# Side-chain swaps in a nanobody directed at a Parapedobacter helix-turn-helix protein

The target is a Parapedobacter protein annotated as containing a bacteriophage CI repressor helix-turn-helix domain, and the sequence used may cover only one domain. The binder is a 121-residue nanobody (VHH), numbered sequentially and not by an antibody convention.

Target sequence: MQNDKGVEINQRFFYALDKLVSEGSLKSARAFCMENDYLVTNLSRLRKEPSREFPLHLLEALVKDYGVSGDWLLTGKGHIIKKSLYM

Starting nanobody: QVQLQESGGGLVQAGGSLRLSCAASGRTLSSYNFGWFRQAPGTEREFVAAIIWKSGLTYYADSVKGRFTISIDKAKNTVYLQMNSLKPEDTAVYYCAAARGYLDPGGDVYWGQGTQVTVSS

Backbone model:
């Protein structure tokens, strides 16, 4: 089971996922699961039970494929979406 | 590995439009971010625009916002840069770029050969 910081990261993941779907950047949570070899039912369980250990590859997929800021995702600081793909 | 081939450069009058194409080939193109950089003589390469293949999320340099549009045709594995309202300051060699992460010129980035864009007054 994850501590309070892990729960916060889980919550930011779902906030970002829901924002991406609502904006049309991601077709659906189901599509995200299919792209990342993850069961929709397991994602549903993570949403309902935020103290569960979170799969790292789902975090990486938001950052790499959908432009979510890794700093924001891990710390809550800064912009939710990367400001640039160029550093 | 990814290979990139730019086309569509040329001479155009100020206020005109031009569309650049970047044909990409290689494995797992869907896992890459793509972008355009430009370089005028005696300067460093300047970021122009970027797009994430999977999400379609786009990024633009302030100097081109509202005038340039980056896009992808996934069926043709081709990245486009639509350049409108061109100015003489846009004159440069334009390079297509691909990377799995940030499009940092000092990092692991694949580059095309470049295509010349010349904007006359």
């Amino acid at each position: 089971m994850q501590n309070d910081k892990g729960v916060e990261i889980n919550q930011r993941f779902f906030y970002a996922l829901d924002k991406l779907v609502s904006e049309g950047s991601l077709k659906s949570a189901r599509a995200f699961c299919m792209e990342n070899d993850y069961l929709v039912t397991n994602l549903s369980r993570l949403r309902k039970e935020p103290s569960r250990e979170f799969p790292l590859h789902l975090l990486e997929a938001l950052v790499k494929d959908y432009g979510v800021s890794g700093d924001w995702l891990l710390t809550g600081k800064g912009h939710i979406i990367k400001k640039s793909l160029y550093m | 590995q990814v290979q990139l081939q730019e086309s569509g450069g040329g001479l155009v009058q100020a206020g005109g439009s031009l569309r650049l194409s970047c044909a990409a080939s290689g494995r797992t193109l869907s896992s890459y971010n793509f972008g355009w950089f430009r370089q005028a003589p005696g300067t460093e390469r300047e970021f122009v625009a970027a797009i994430i293949w999977k999400s379609g999320l786009t990024y633009y340099a302030d100097s081109v916002k509202g005038r340039f549009t980056i896009s992808i045709d996934k069926a043709k594995n081709t990245v486009y840069l639509q350049m409108n309202s061109l100015k003489p300051e846009d004159t440069a060699v334009y390079y297509c770029a691909a990377a799995r992460g940030y499009l940092d010129p000092g990092g692991d980035v694949y580059w095309g050969q470049g295509t010349q864009v010349t904007v006359s007054s």

The site initially has two parts: a helical patch at target K64, D65 and Y66, and the C-terminal tail from K82 to M87. The nanobody's CDR2 reaches both, while CDR1, CDR3 and framework residues F37 and F47 gather around target L85 and Y86. All structures and binding outcomes here are computed, and none has been checked by experiment.

Each design is made from, and compared with, the best one so far, called the baseline. Swapped residues always belong to the nanobody.

## Design 1: Y59->H and L103->E

Y59 in CDR2 hydrogen-bonds to the backbone of target K82 and lies along K82 to L85. L103 in CDR3 shares a backbone hydrogen bond with target L85. With both replaced, predicted binding is greatly reduced, and no reliable complex emerges. Histidine may be too short to stand in for tyrosine, or glutamate too polar beside L85.

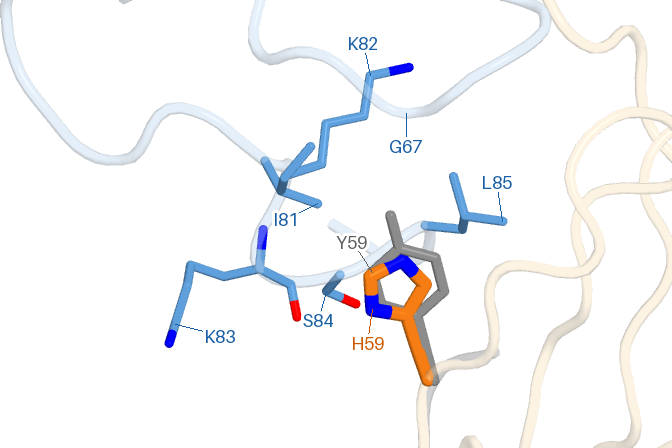
Y59->H beside target K82 to L85, with the old side chain in gray, the new one in orange and target residues in blue. Throughout, dashed lines are the polar contacts of just the one model drawn; the text counts only contacts that most of the models share.

## Design 2: Y59->Q and L103->F

The same two contacts with the target's tail now receive glutamine and phenylalanine. This design is predicted to bind much more weakly, and its placement is uncertain. Glutamine can hydrogen-bond but lacks a ring to lay against the tail, although the pairing leaves the cause open.

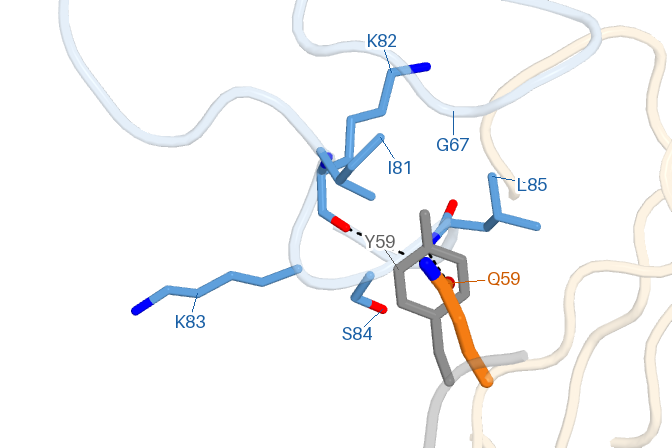
Y59->Q near target I81 to L85.

## Design 3: S55->A and L103->F

S55 in CDR2 hydrogen-bonds to the backbone of target D65 and touches Y66, while L103 pairs with the backbone of target L85. Predicted binding is improved, and both swaps enter the baseline.

A55 gives up the hydrogen bond but stays against target Y66, which nanobody K54 now also touches. F103 keeps the backbone bond and adds packing on L85. Extra nonpolar contact may account for the gain, though neither swap can be credited alone. Since F103 is acceptable here, Y59->Q becomes the likelier problem in design 2.

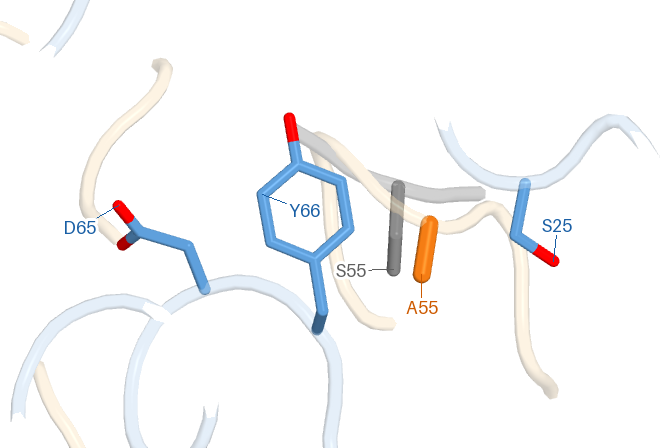
S55->A with target S25, D65 and Y66.

## Design 4: S31->W and Y59->F

S31 in CDR1 only grazes target D65, whereas Y59 runs along the tail and bonds to the backbone of target K82. The pair is predicted to be severely damaging, leaving no dependable binding geometry. Phenylalanine keeps the ring but lacks the hydroxyl needed for that bond. The bulky tryptophan could also be responsible.

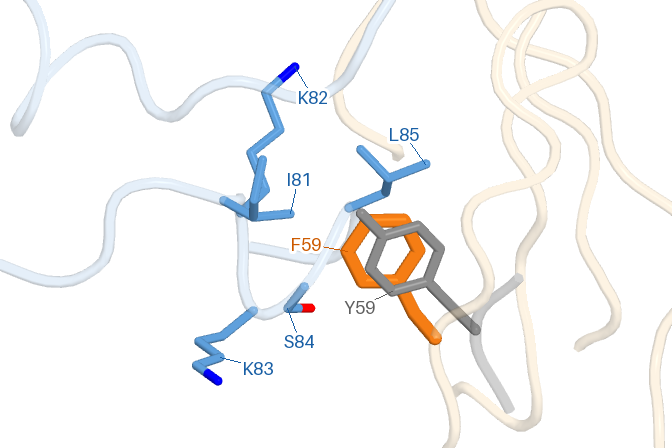
Y59->F alongside target I81 to L85.

## Design 5: A55->V and F103->P

A55 rests on target Y66, and F103 meets target L85 through both packing and a backbone bond. Predicted binding is sharply reduced, and the chains find no convincing arrangement. Branched valine may crowd Y66, while proline removes a backbone NH and may bend CDR3 away from the tail.

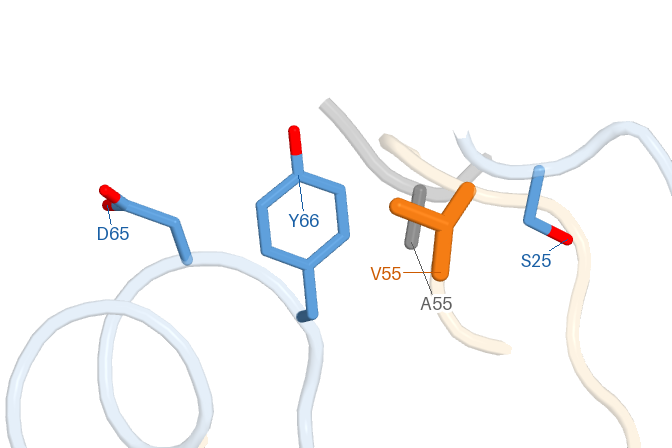
A55->V near target S25, D65 and Y66.

## Design 6: I52->T and R100->Y

I52 in CDR2 packs against target L85, and R100 in CDR3 sits near the like charge of target K64. The design is predicted to bind far more weakly, with no trustworthy pose. Any relief of charge repulsion seems to be outweighed, perhaps because threonine offers less nonpolar surface or because tyrosine fits poorly.

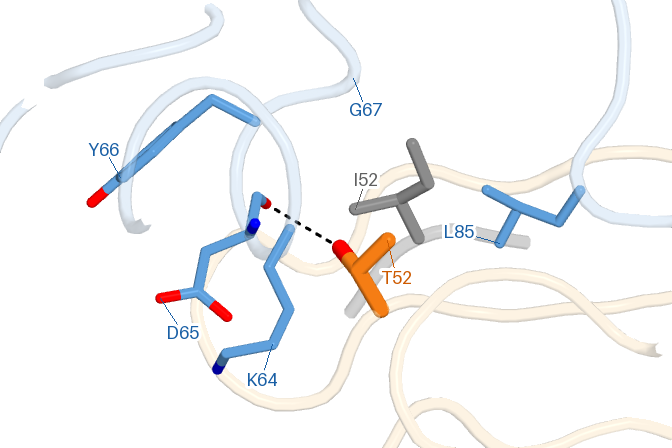
I52->T with target K64 to G67 and L85.

## Design 7: Y59->I

Only Y59 changes, the residue that lines target K82 to L85 and bonds to the K82 backbone. The swap is predicted to be highly damaging, and the complex is no longer modelled with confidence. Hydrophobicity alone is apparently insufficient here, as isoleucine has neither tyrosine's reach nor its hydrogen-bonding group.

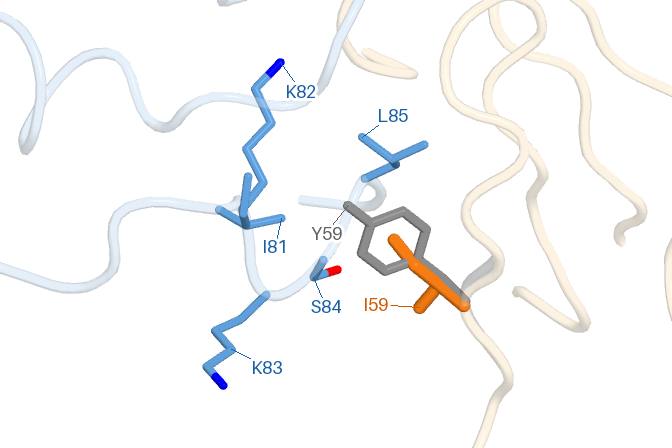
Y59->I beside target I81 to L85.

## Design 8: I52->H and Y102->V

I52 contacts target L85, and Y102 in CDR3 covers target K82, L85 and M87. Predicted binding is heavily reduced, with no well-defined docking. Both swaps may weaken the nonpolar surroundings of L85, histidine by adding polarity and valine by being short.

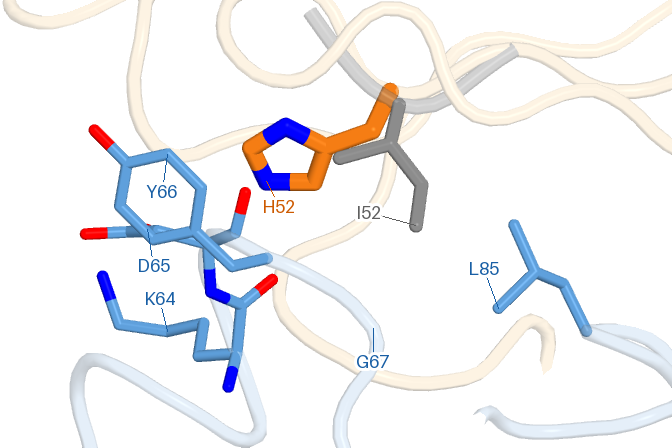
I52->H near target K64 to G67 and L85.

## Design 9: I52->L and Y102->L

These two positions, which share contact with target L85, both become leucine. The design is predicted to bind much more tightly and becomes the baseline.

The interface rearranges. L52 packs on target Y66 instead of L85, and L102 bridges the helix and tail by touching V63, K64, K82 and L85. Nanobody N33 leaves L85 and hydrogen-bonds to the K64 backbone, F47 picks up L85, and F103 loses both its interactions with that residue. The leucines plausibly let the nanobody settle closer to the helix, but their separate contributions are unknown.

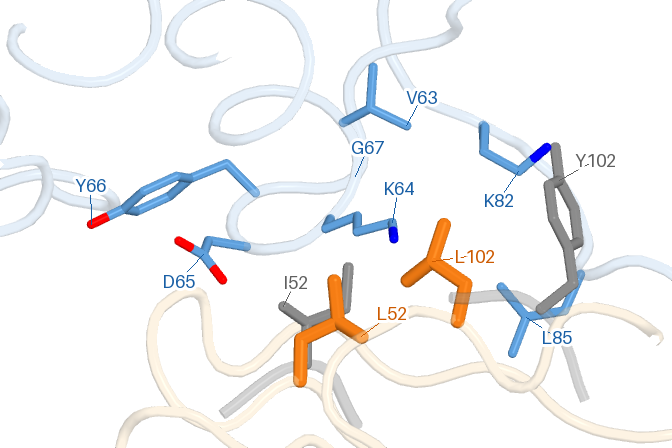
Y102->L and I52->L among target V63 to G67, K82 and L85.

## Design 10: L52->I and A55->S

L52 and A55 both lean on target Y66, and these swaps restore their starting identities. The reversal is predicted to be very damaging and yields no credible complex. Both residues were workable in the starting nanobody, so context seems to matter. With L102 present, the fit around Y66 may depend on leucine's shape, alanine's nonpolar methyl, or both.

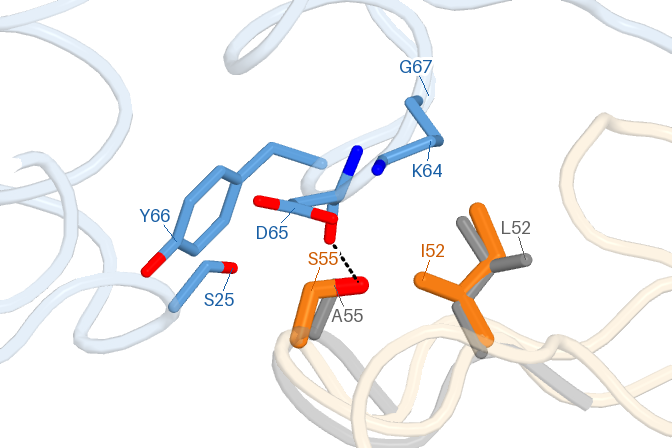
L52->I and A55->S with target S25 and K64 to G67.

## Design 11: N33->D and L102->E

N33 in CDR1 bonds to the backbone of target K64, and L102 touches target V63, K64, K82 and L85. Predicted binding is drastically reduced, and the pose is unresolved. Nearby lysines might seem to invite acidic partners. However, aspartate cannot donate a hydrogen bond as asparagine can, and glutamate would place a charge against V63 and L85.

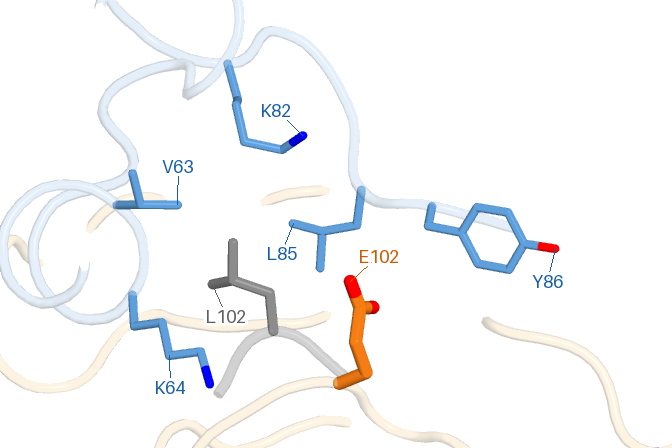
L102->E near target V63, K64, K82, L85 and Y86.

## Design 12: K54->H

K54 in CDR2 forms salt bridges with target E35 and D65 and also touches Y66. With this single swap, the nanobody is predicted to bind much more weakly and has no secure placement. Histidine is shorter and mostly neutral at physiological pH, so the acidic patch probably needs lysine's charge and length.

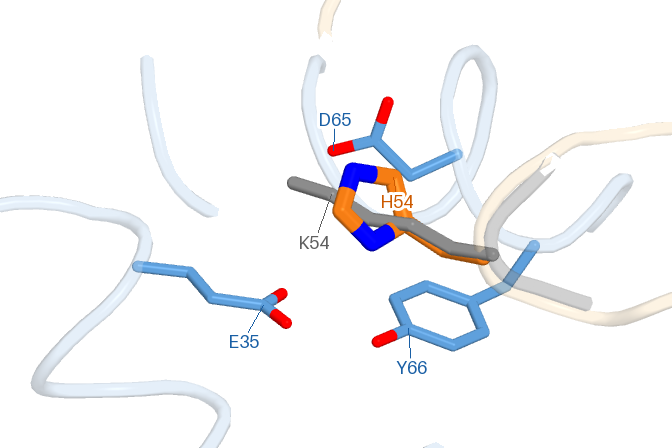
K54->H facing target E35, D65 and Y66.

## Design 13: L57->R

L57 in CDR2 makes only glancing contact with target Y66, G67 and I81. The swap is predicted to be advantageous and is carried forward.

R57 forms a salt bridge with target E23, hydrogen-bonds to the Y66 backbone and packs against I81. The backbone of nanobody R100 also gains a hydrogen bond to target K64. Arginine appears to suit this mixed surface because its long stem offers packing while its charged tip reaches partners that leucine cannot use.

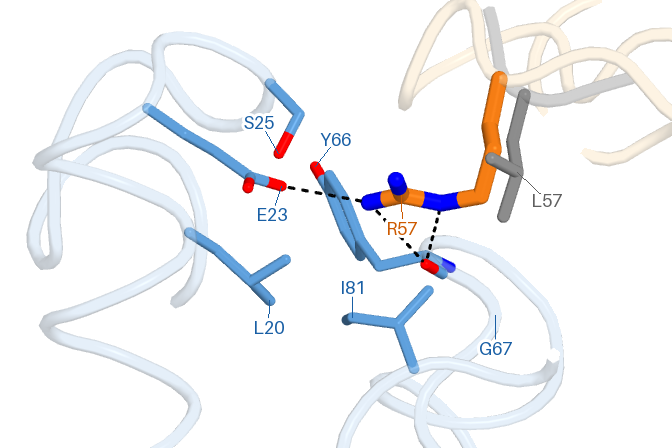
L57->R with target E23, Y66, I81 and neighboring residues.

## Design 14: N33->D and A55->H

N33 bonds to the backbone of target K64, and A55 sits against target Y66. Predicted binding is strongly reduced, and no consistent pose is obtained. Histidine may be too large for position 55. Aspartate at 33 again accompanies a loss, but it has not been tested alone.

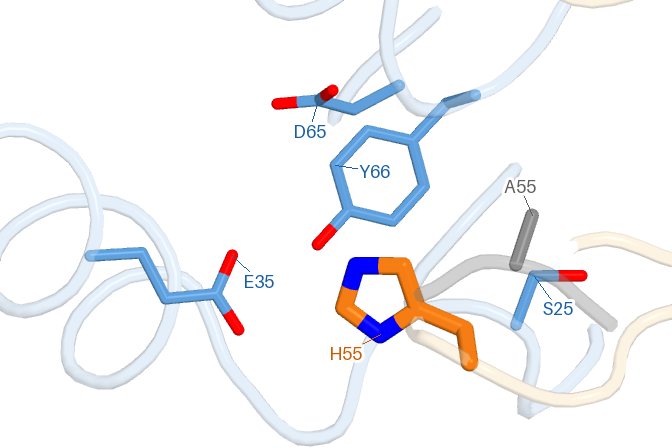
A55->H near target S25, E35, D65 and Y66.

## Design 15: R57->Y and Y59->A

R57 engages target E23, Y66 and I81, while Y59 bonds to the backbone of target K82 and covers K83 to L85. This design is predicted to bind far more weakly, although its contacts can still be modelled.

Y57 hydrogen-bonds to target S25 and packs on S25, Y66 and I81, but the salt bridge is gone. A59 reaches only L85. Elsewhere, nanobody L52 gains L85, F47 moves from L85 to Y86, and F37 joins it there. The added packing seems a poor exchange for the lost polar anchors.

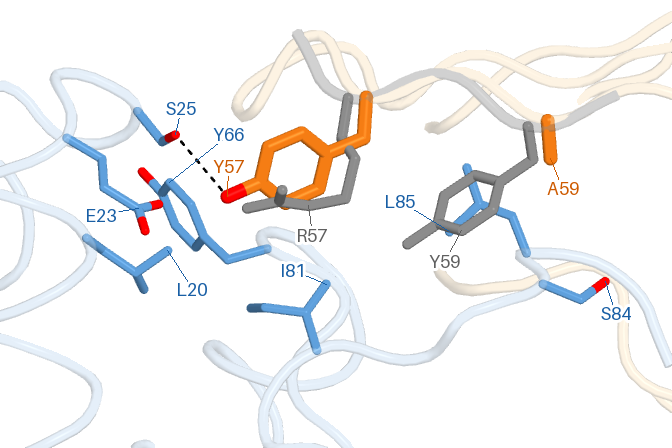
R57->Y and Y59->A with target E23, S25, Y66, I81, S84 and L85.

## Design 16: R100->N

R100 hydrogen-bonds to target K64 through its own backbone. Predicted binding is essentially unchanged, so the baseline keeps arginine. N100 also hydrogen-bonds to K64, and nanobody F37 and F47 gain contact with target Y86. The arginine side chain therefore seems dispensable, and removing its charge brings no clear benefit.

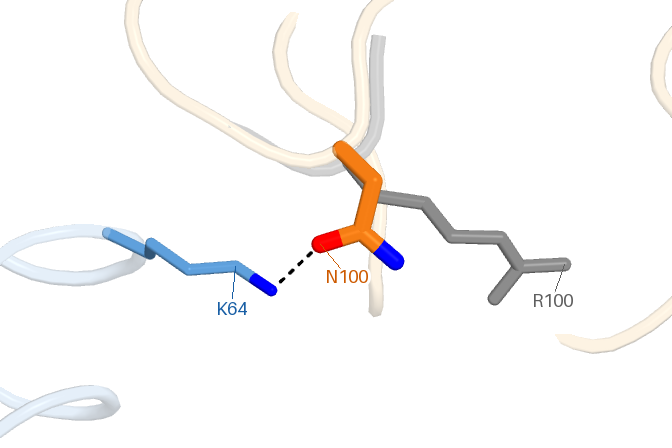
R100->N beside target K64.

## Design 17: Y59->S

Y59, which bonds to the backbone of target K82 and lies over K83 to L85, becomes a small residue that still carries a hydroxyl. Predicted binding is reduced, though less severely than with the other replacements at this position.

S59 touches target S84 and L85 and bonds to the L85 backbone instead. Nanobody A50 gains L85, and F37 and F47 gain Y86, but F47 and L102 lose L85 and R100 loses its bond to K64. Serine seems to recover some grip on the tail without matching tyrosine's span.

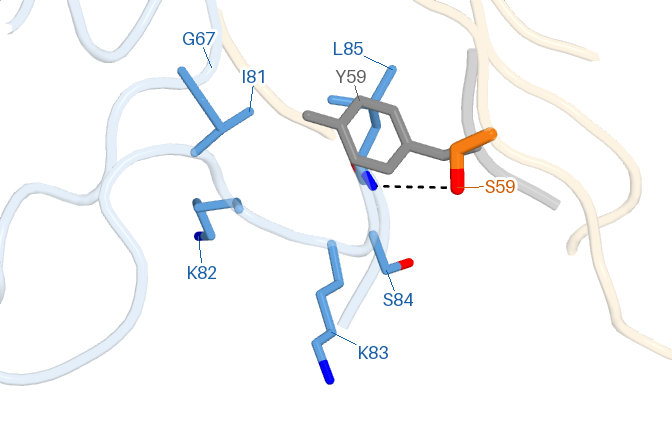
Y59->S with target G67 and I81 to L85.

## Design 18: L52->F and A55->Y

Both residues adjoining target Y66 are exchanged for aromatic ones. The combination is predicted to be deeply damaging, and no reliable pose remains. Rings could in principle stack with Y66, but two large side chains probably overfill the space that leucine and alanine occupy.

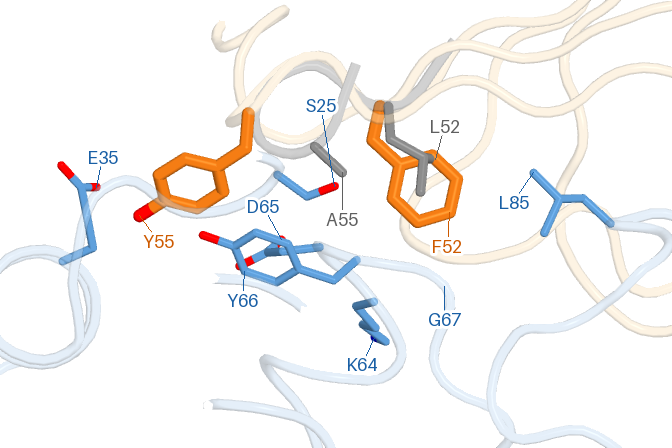
L52->F and A55->Y around target K64 to G67, with S25, E35 and L85.

## Design 19: N33->Y and P105->D

N33 bonds to the backbone of target K64, and P105 in CDR3 packs against target Y86. The nanobody is predicted to bind much more weakly, with its position undetermined. Tyrosine may be too bulky to reproduce the N33 bond, while aspartate replaces a rigid nonpolar contact with a charge. Either could explain the loss.

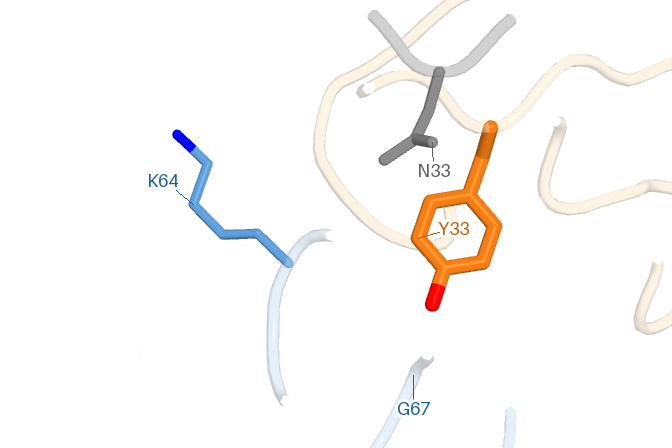
N33->Y near target K64 and G67.

## The best design

Design 13 is the best overall. It carries I52->L, S55->A, L57->R, Y102->L and L103->F, has a confidently modelled interface, and is predicted to bind much more tightly than the starting nanobody.

Final sequence: QVQLQESGGGLVQAGGSLRLSCAASGRTLSSYNFGWFRQAPGTEREFVAAILWKAGRTYYADSVKGRFTISIDKAKNTVYLQMNSLKPEDTAVYYCAAARGLFDPGGDVYWGQGTQVTVSS

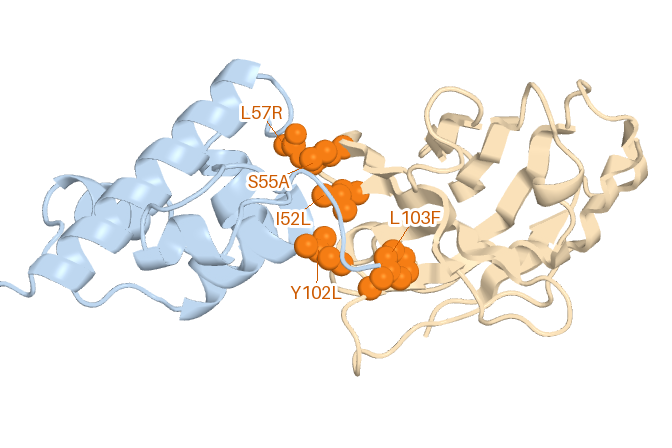
The whole final complex, with the target in pale blue, the nanobody in pale orange and side chains that differ from the start as orange spheres.

## What this target wants from a binder

The predictions favor a binder that holds the target's K64 to Y66 patch and its tail together, mainly through CDR2. Single swaps give the clearest evidence, supporting long, positively charged side chains at 54 and 57 and tyrosine at 59. K54 pairs with target D65 beside E35, R57 reaches target E23, and Y59 spans the tail while bonding to its backbone. No replacement tried at 59 matches tyrosine.

Paired swaps favor modestly sized nonpolar residues between these anchors: leucine at 52 and alanine at 55 against target Y66, and leucine at 102 against target K82 and L85. Nanobody N33, F47 and P105 complete the modelled interface and are sensible to retain, although their individual importance is unresolved. Position 100 accepts arginine or asparagine, and F103 is carried along without a notable contact in the final complex.

The predictions argue against giving up K54 or Y59 and, less certainly, against larger residues at 55, polar or aromatic residues at 52, and acidic residues at 33 or at the CDR3 positions facing the tail.